Student: How does an antibody grip a largely helical surface where greasy side chains lie among acids and bases? It has to cover the former without stranding the latter away from water. The target is a DUF4404 family protein from Vibrionaceae.

Target sequence: MNQNVENAIQQVLDQIDDSPVMSVLAGVLKSQIDRQKVELEELLAAREQGLLTGDEFEVELEREKLIAEAEVLTAQIATKAEVQKAVNKAFNVLLKSVAV

Starting Fv, numbered sequentially along each chain: VH: DVQLQESGPSLVKPSQTLSLTCSVTGDSSKVKIGSWIRKFPGNRLEYMGYVSKKGETDYNPSLKSRISITRDTSKNQYYLDLNSVTTEDTATYYCANNLLEYWGQGTLVTVSA VL: DIVLTQSPATLSVTPGNSVSLSCRASQSLASSLHWYQQKSHESPRLLIKYADLRESGIPSRFRGRGRGTRFRLSINSVETEDFGMYFCQQSFQFPFTFGGGTKLEIK

Predicted complex (target, then binder):
């Protein structure tokens, strides 16, 4: 999980145009992913163990994305569009750690 | 990979302008924002300011109107001008990218009469 | 400006032992705290970014942790190459600032 978080944050940073705001956003997003880490690890383990179908996994992961978006938006660091783009990118990279 | 290198005078007299160049070679896309940092005698580090690819800047308030950071993206270079220097500006000057992942070697600049 | 306070100022250790370095912030940084090593006559080297993410090529004996205002850098089984200065740096609020450093030296 920790290496996958590093990859996710790096991918968000690679999307950042010339804006110091996006560097701050990466730190806030990293902190939020850390707060959700247990839930994400349980989801990944349940999927790997066959306890969730692919559809059930997608529903639960979308819920985790929405939680992260809502929490990061409360920091008032970036626009809704910027936050949604960063969260989607980060969680998509985290998903690639799960065997399909 | 990317390399950054500082160049400029090693000795500057008080009241003059200190001018340094940072040259970026290799994968210059890794230096989207160019930063300047200095290290004083006694191991104190100070972040001086930055310039973006669009030319946007912000400067440490401790340097106020004495500092100017500019860039020439066609040359893969960015520049530091520090006006009205005193002996207190004696330091090793570094250039680096935004996240301070890639640093130049540093250049010692001594301000002395 | 956000003040970063590093402790101890100097830490003497016998190679093979483990150490922990502290960085405390005057306000919350979320996870925007980074750790650097600097040896004599070298440029700073990024070790840990965003509190606990090791930079590529950094040995696993270096570990960061913390969030908010209190951060630590641990070095398990210190090696002779690890001696030098260690700085924390925040990128949460401009101007970005550095801690005063911790010198890691041989006991």
């Amino acid at each position: 999980m920790n290496q996958n978080v590093e990859n996710a944050i790096q991918q968000v940073l690679d999307q950042i145009d010339d804006s110091p705001v996006m560097s701050v956003l990466a730190g806030v997003l990293k902190s939020q992913i850390d707060r959700q880490k247990v839930e994400l690890e349980e989801l990944l383990a349940a999927r790997e163990q066959g306890l969730l179908t692919g559809d059930e996994f997608e529903v639960e992961l979308e819920r985790e994305k929405l939680i992260a978006e809502a929490e990061v938006l409360t920091a008032q660091i970036a626009t809704k569009a910027e936050v949604q783009k960063a969260v989607n990118k980060a969680f998509n990279v985290l998903l690639k750690s799960v065997a399909v | 990979d990317v390399q950054l290198q500082e160049s400029g005078p090693s000795l500057v007299k008080p009241s003059q302008t200190l001018s340094l160049t940072c040259s970026v070679t290799g994968d210059s896309s890794k230096v989207k924002i160019g930063s300047w940092i200095r290290k004083f005698p006694g191991n104190r580090l100070e972040y001086m300011g930055y310039v973006s690819k669009k030319g946007e800047t912000d400067y440490n308030p401790s340097l106020k109107s004495r500092i100017s950071i500019t860039r020439d993206t066609s040359k893969n270079q960015y520049y530091l001008d520090l006006n009205s220097v005193t002996t207190e500006d004696t330091a090793t000057y570094y250039c680096a990218n935004n996240l301070l992942e890639y640093w130049g070697q540093g250049t010692l600049v001594t301000v002395s009469a | 400006d956000i003040v970063l306070t590093q402790s101890p100022a100097t830490l003497s250790v016998t190679p093979g032992n483990s150490v922990s370095l502290s960085c405390r912030a005057s306000q919350s940084l979320a996870s925007s705290l980074h750790w650097y090593q600097q040896k004599s006559h070298e440029s700073p080297r990024l070790l840990i970014k965003y509190a606990d993410l090791r930079e590529s090529g950094i040995p696993s004996r270096f570990r960061g942790r913390g969030r908010g205002t209190r951060f630590r850098l641990s070095i398990n089984s210190v090696e002779t190459e690890d001696f030098g200065m260690y700085f924390c740096q925040q990128s949460f609020q401009f101007p970005f600032t550095f801690g005063g450093g911790t010198k890691l030296e041989i006991k």

Tutor: Every structure and verdict here is computed rather than measured. Binder residues are marked heavy or light; all others are the target's. The best design so far is the reference.

Student: Heavy K54 grazes D18, and heavy N98 hydrogen-bonds to S23. Does heavy K54S/N98L make a weaker binder?

Tutor: Yes, far weaker by prediction, with no reliable pose. Losing the hydrogen bond may matter, but neither change is tested alone.

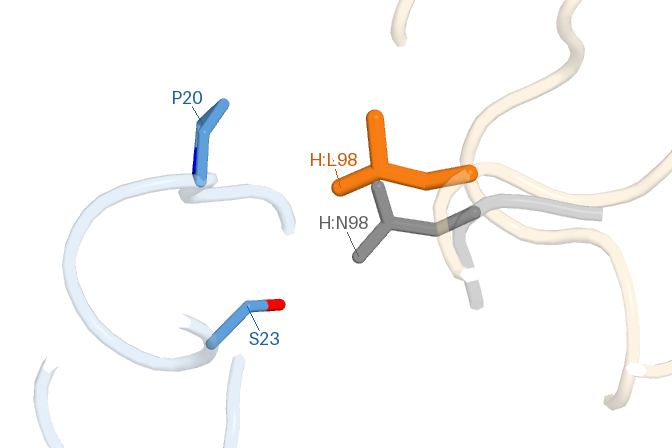
Heavy N98L overlaid on the reference pose near P20 and S23, with the old side chain gray, the new orange and target residues blue. In every panel, a dashed line is a polar contact in that particular model; the text goes by what most predictions agree on, which may be fewer bonds.

Student: Light A30 rests on V28, and light S91 skims V24. Light Y50 covers I9, L13, A26 and G27 and hydrogen-bonds to the S23 backbone, while light L53 meets E6, I9 and K30. Would light A30G/Y50F/L53V/S91D bind weaker or stronger?

Tutor: Much weaker, the predictions say, and no clear pose emerges. Trimmed packing, the missing hydroxyl or an acid beside V24 could each contribute.

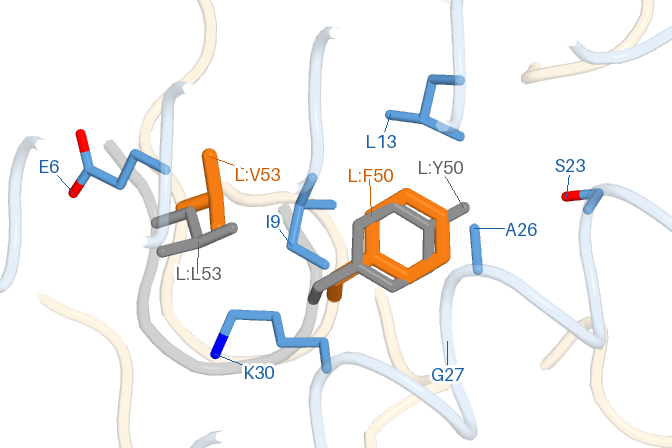
Light Y50F/L53V with I9, L13, S23 and K30.

Student: Heavy K32 hydrogen-bonds to the backbone of D14 and I16. Is heavy K32W, with light A30G beside V28, likely to strengthen binding?

Tutor: No, predicted binding falls sharply and the placement is uncertain. Tryptophan probably cannot reproduce lysine's backbone bonds, and glycine offers V28 no side chain.

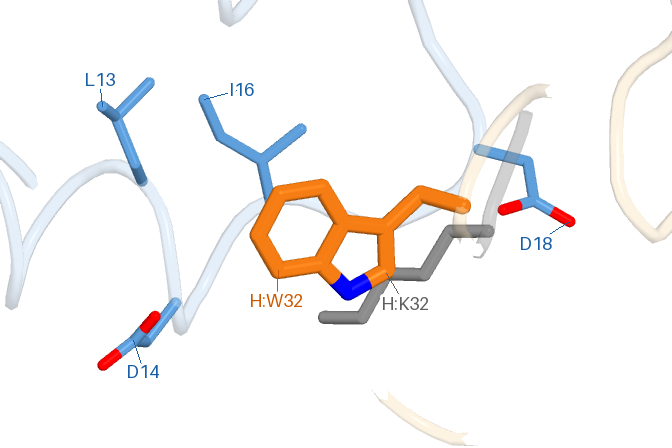
Heavy K32W overlaid on the reference pose near D14 and I16.

Student: Light S31 lies against target K30 and S31, and light R54 brushes E6. Your verdict on light S31G/R54K: tighter, looser or the same?

Tutor: Looser, as modelled, without a dependable pose. Glycine may give up packing and make the loop floppier.

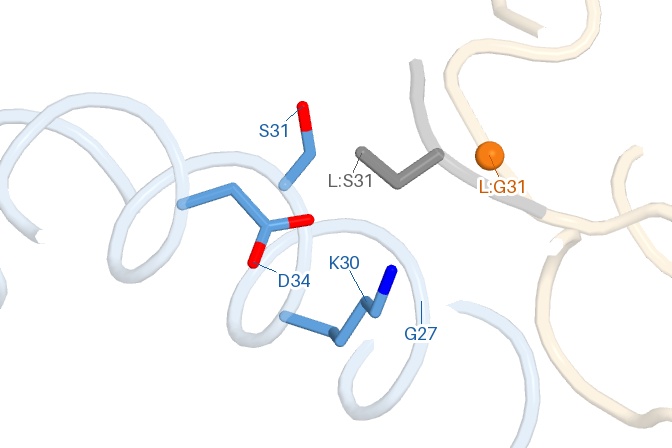
Light S31G with target G27, K30, S31 and D34.

Student: Light S32 just reaches V24 and G27. Does light S32A/L53S, which also replaces the leucine against E6, I9 and K30, weaken binding?

Tutor: Yes, expected binding is far weaker. No trustworthy pose shows why, though serine seems too small and polar to replace leucine against I9 and the hydrocarbon stem of K30.

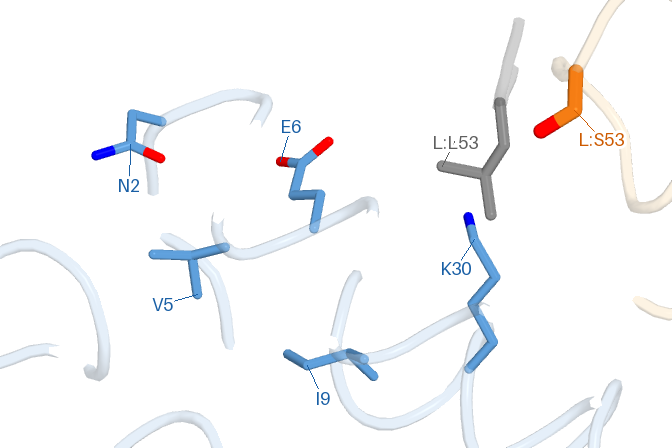
Light L53S with E6, I9 and K30.

Student: Heavy E56F/N98F with light L53F/R54L alters that same leucine, the S23 hydrogen bond, and faint contacts from heavy E56 to D18 and light R54 to E6. Weaker or stronger?

Tutor: Far weaker in the prediction, with no settled placement. Three new rings may crowd the interface.

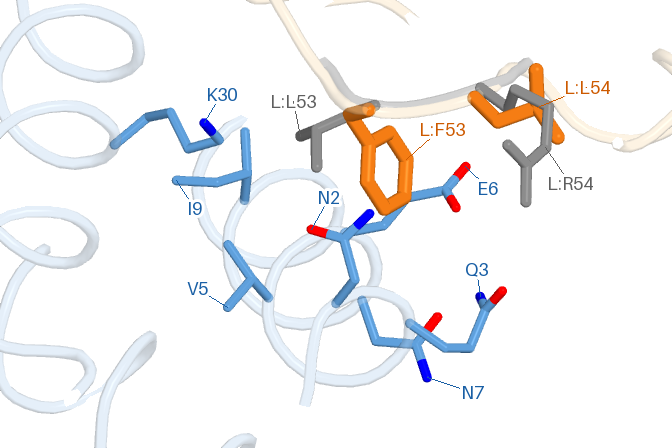
Light L53F/R54L overlaid on the reference pose near E6, I9 and K30.

Student: Heavy N98 bonds to S23, heavy L99 contacts L13, light R54 skims E6, and light F92 covers V24. Is heavy N98L/L99E with light R54L/F92R likely to help?

Tutor: No, modelled binding weakens greatly and the pose is unresolved. Putting charges against hydrophobic L13 and V24 plausibly costs hydration without repayment.

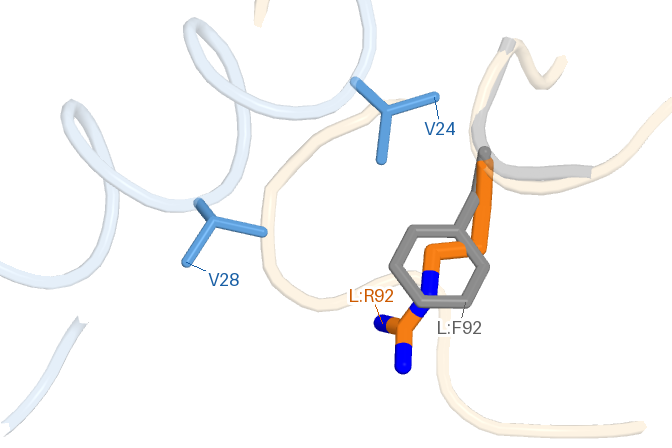
Light F92R overlaid on the reference pose near V24 and V28.

Student: Heavy S52 sits against D18, heavy L99 against L13, and light S31 and light L53 both meet K30. What is the verdict on heavy S52D/L99I with light S31R/L53V?

Tutor: Much looser, by computation. Lacking a credible pose, I can only suspect repulsion: aspartate beside D18, arginine beside K30.

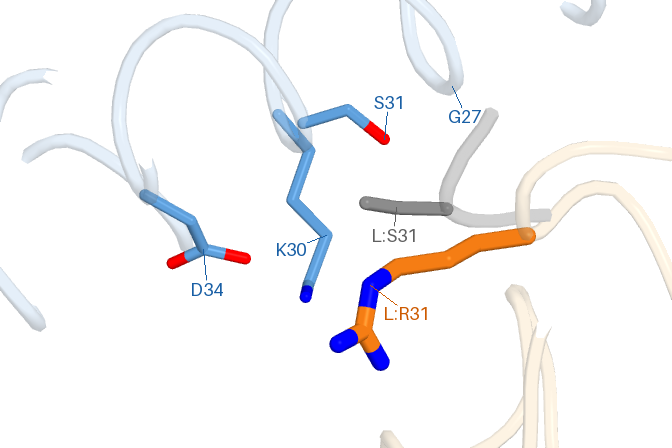
Light S31R with target K30, S31 and D34.

Student: Heavy Y50 leans on P20, and light D52 forms a salt bridge with K30, close to acidic D34. Does heavy Y50W with light D52E make a weaker binder?

Tutor: Yes, a far weaker one is predicted, with no firm pose. Even conservative changes alter reach: the larger ring may fit P20 poorly, or the longer acid may approach D34.

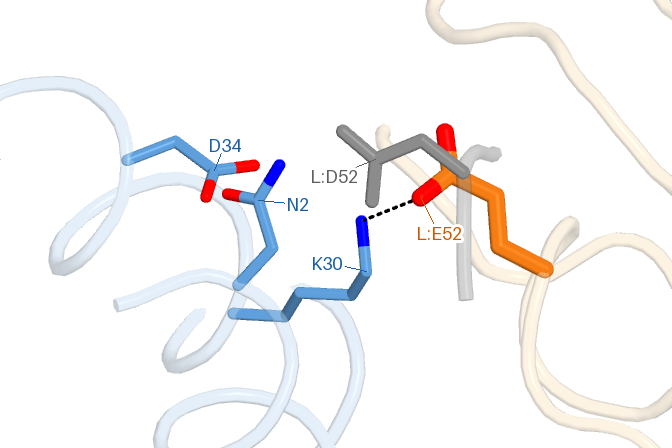
Light D52E with N2, K30 and D34.

Student: Light A30 touches V28, and light S32 grazes V24 and G27. Would light A30Y/S32T bind weaker than the reference, or stronger?

Tutor: Stronger, the predictions suggest, so this variant replaces the starting design as reference. Light Y30 spans target V28, S31 and A75, while light T32 only brushes its neighbours. The ring's wider coverage is a plausible reason, though the changes are not separated.

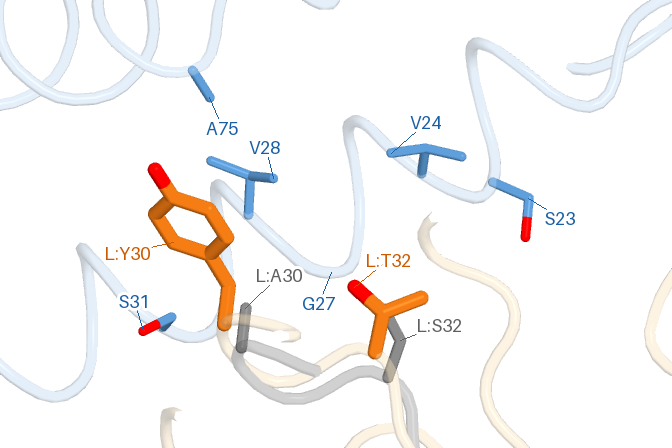
Light A30Y/S32T with target V24, G27, V28, S31 and A75.

Student: In this reference, heavy N98 has no lasting contact, and heavy L99 hardly reaches L13 and S23. Is heavy N98L/L99R likely to strengthen binding?

Tutor: Yes, that is the prediction, and both changes join the reference. Heavy L98 lies along D18, S19 and P20; heavy R99 forms a salt bridge with D18 and rests on S23. Two underused positions apparently engage the acidic loop, although heavy K53 loses its backbone bond to D18. Light Y50 also trades I9 for K30. Heavy N98L appears in losing variants too, so its context seems to matter.

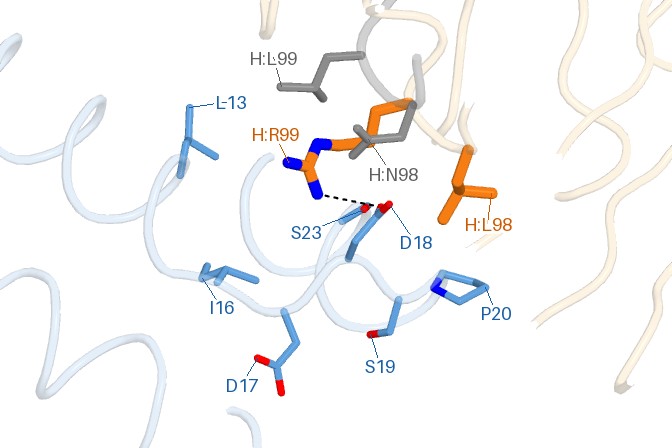
Heavy N98L/L99R with D18, S19, P20 and S23.

Student: Heavy R99M with light Y30R replaces that bridging arginine and the ring on target V28 and S31. Tighter, looser or the same?

Tutor: Far looser, as computed, with no convincing pose. Methionine cannot form a salt bridge, and arginine probably suits V28 less than a ring does.

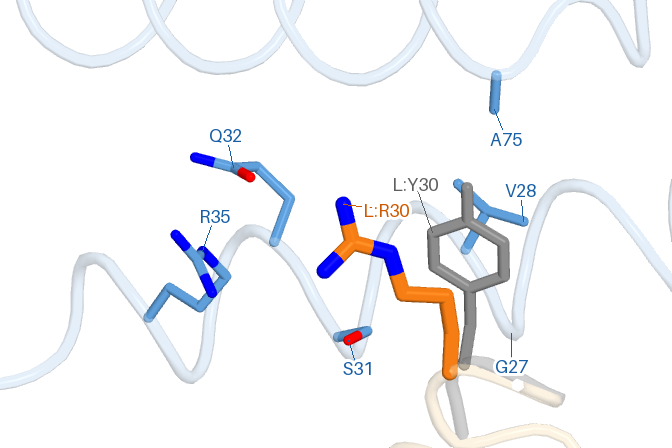
Light Y30R overlaid on the reference pose near target V28, S31 and R35.

Student: Heavy L98 lines D18 through P20, light Y30 covers V28, and light S91 skims V24. Light Y50 meets L13, A26, G27 and K30, hydrogen-bonding to S23 and K30. Does heavy L98F with light Y30T/Y50W/S91T weaken binding?

Tutor: Yes, greatly, by prediction. Heavy F98 keeps S19 and P20 but loses D18, while light T30 and light T91 make only glancing contact. Light W50 retains the packing without either hydrogen bond. Several losses probably add up.

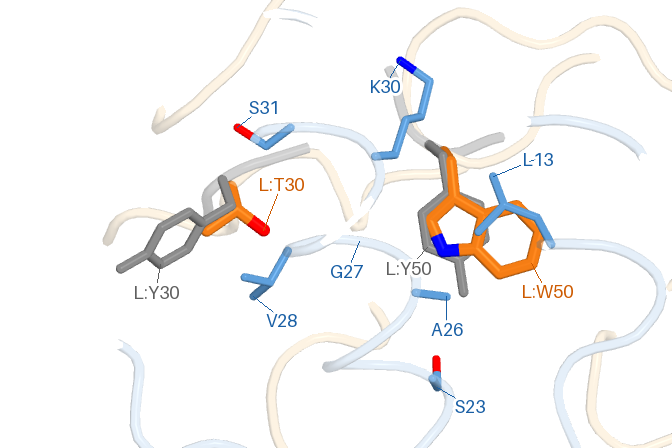
Light Y30T/Y50W with L13, S23, G27, V28 and K30.

Student: Heavy E101 and light F94 have no persistent contacts, light T32 brushes the helix around G27, and light F92 covers V24 and I77. Would heavy E101N with light T32A/F92L/F94Y bind weaker or stronger?

Tutor: Stronger is expected, and this becomes the reference. Light Y94 hydrogen-bonds to the P20 backbone and lies against P20 and V24. That may outweigh the thinner contacts of light A32 and light L92, and heavy L98 leaving D18 and S19. Heavy N101 makes no regular contact, so contacts cannot explain any part it plays.

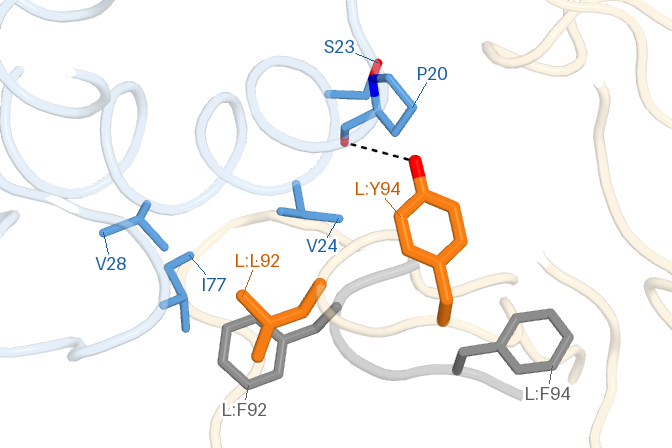
Light F92L/F94Y with P20, V24, V28 and I77.

Student: Heavy Y50 still rests on P20, and light R54 now grazes Q10. Is heavy Y50D with light R54T likely to strengthen binding?

Tutor: No, predicted binding is far weaker. Neither new residue holds a contact, and light Y94 loses its bond to P20. Aspartate probably cannot replace a flat ring against proline.

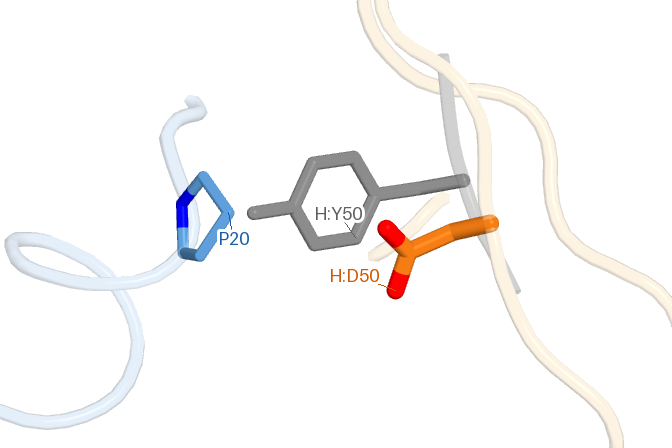
Heavy Y50D with P20.

Student: Which design comes out best overall?

Tutor: The one carrying heavy N98L/L99R/E101N and light A30Y/S32A/F92L/F94Y. It is predicted to bind far better than the start, with a confidently modelled interface.

Its sequence: VH: DVQLQESGPSLVKPSQTLSLTCSVTGDSSKVKIGSWIRKFPGNRLEYMGYVSKKGETDYNPSLKSRISITRDTSKNQYYLDLNSVTTEDTATYYCANLRLNYWGQGTLVTVSA VL: DIVLTQSPATLSVTPGNSVSLSCRASQSLYSALHWYQQKSHESPRLLIKYADLRESGIPSRFRGRGRGTRFRLSINSVETEDFGMYFCQQSLQYPFTFGGGTKLEIK

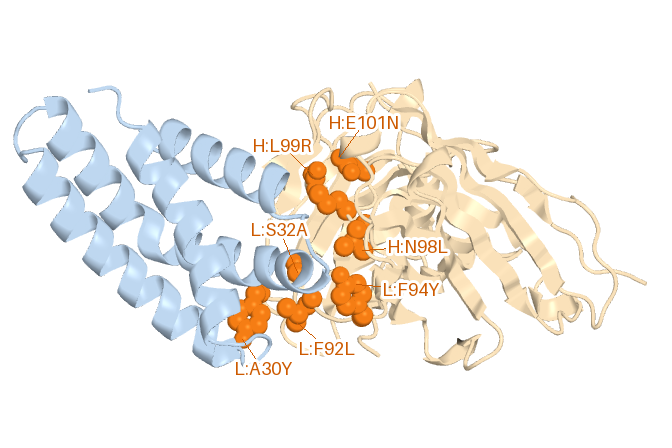
The whole final complex, target pale blue and binder pale orange, with side chains that differ from the start as orange spheres.

Student: So what does this target want from a binder?

Tutor: The predictions favor tyrosines over its nonpolar patches: light Y30 on V28 and A75, light Y50 across L13, A26 and G27, heavy Y50 on P20, and light Y94 on P20 and V24 with a hydrogen bond to the backbone. Aliphatic side chains fill in, with heavy I33 on S19 and P20, heavy L98 on S23, and light L53 on Q10 and K30. Small light S31 fits against the helix, its backbone bonding to G27.

They also favor matched charges. Heavy R99, now against D17, and light K49 both pair with D14 in the final model, and light D52 pairs with K30.

They disfavor variants that strip or enlarge those rings, resize light L53, or put charges against hydrophobic patches or like charges. Since the changes always come in groups, each preference remains an inference.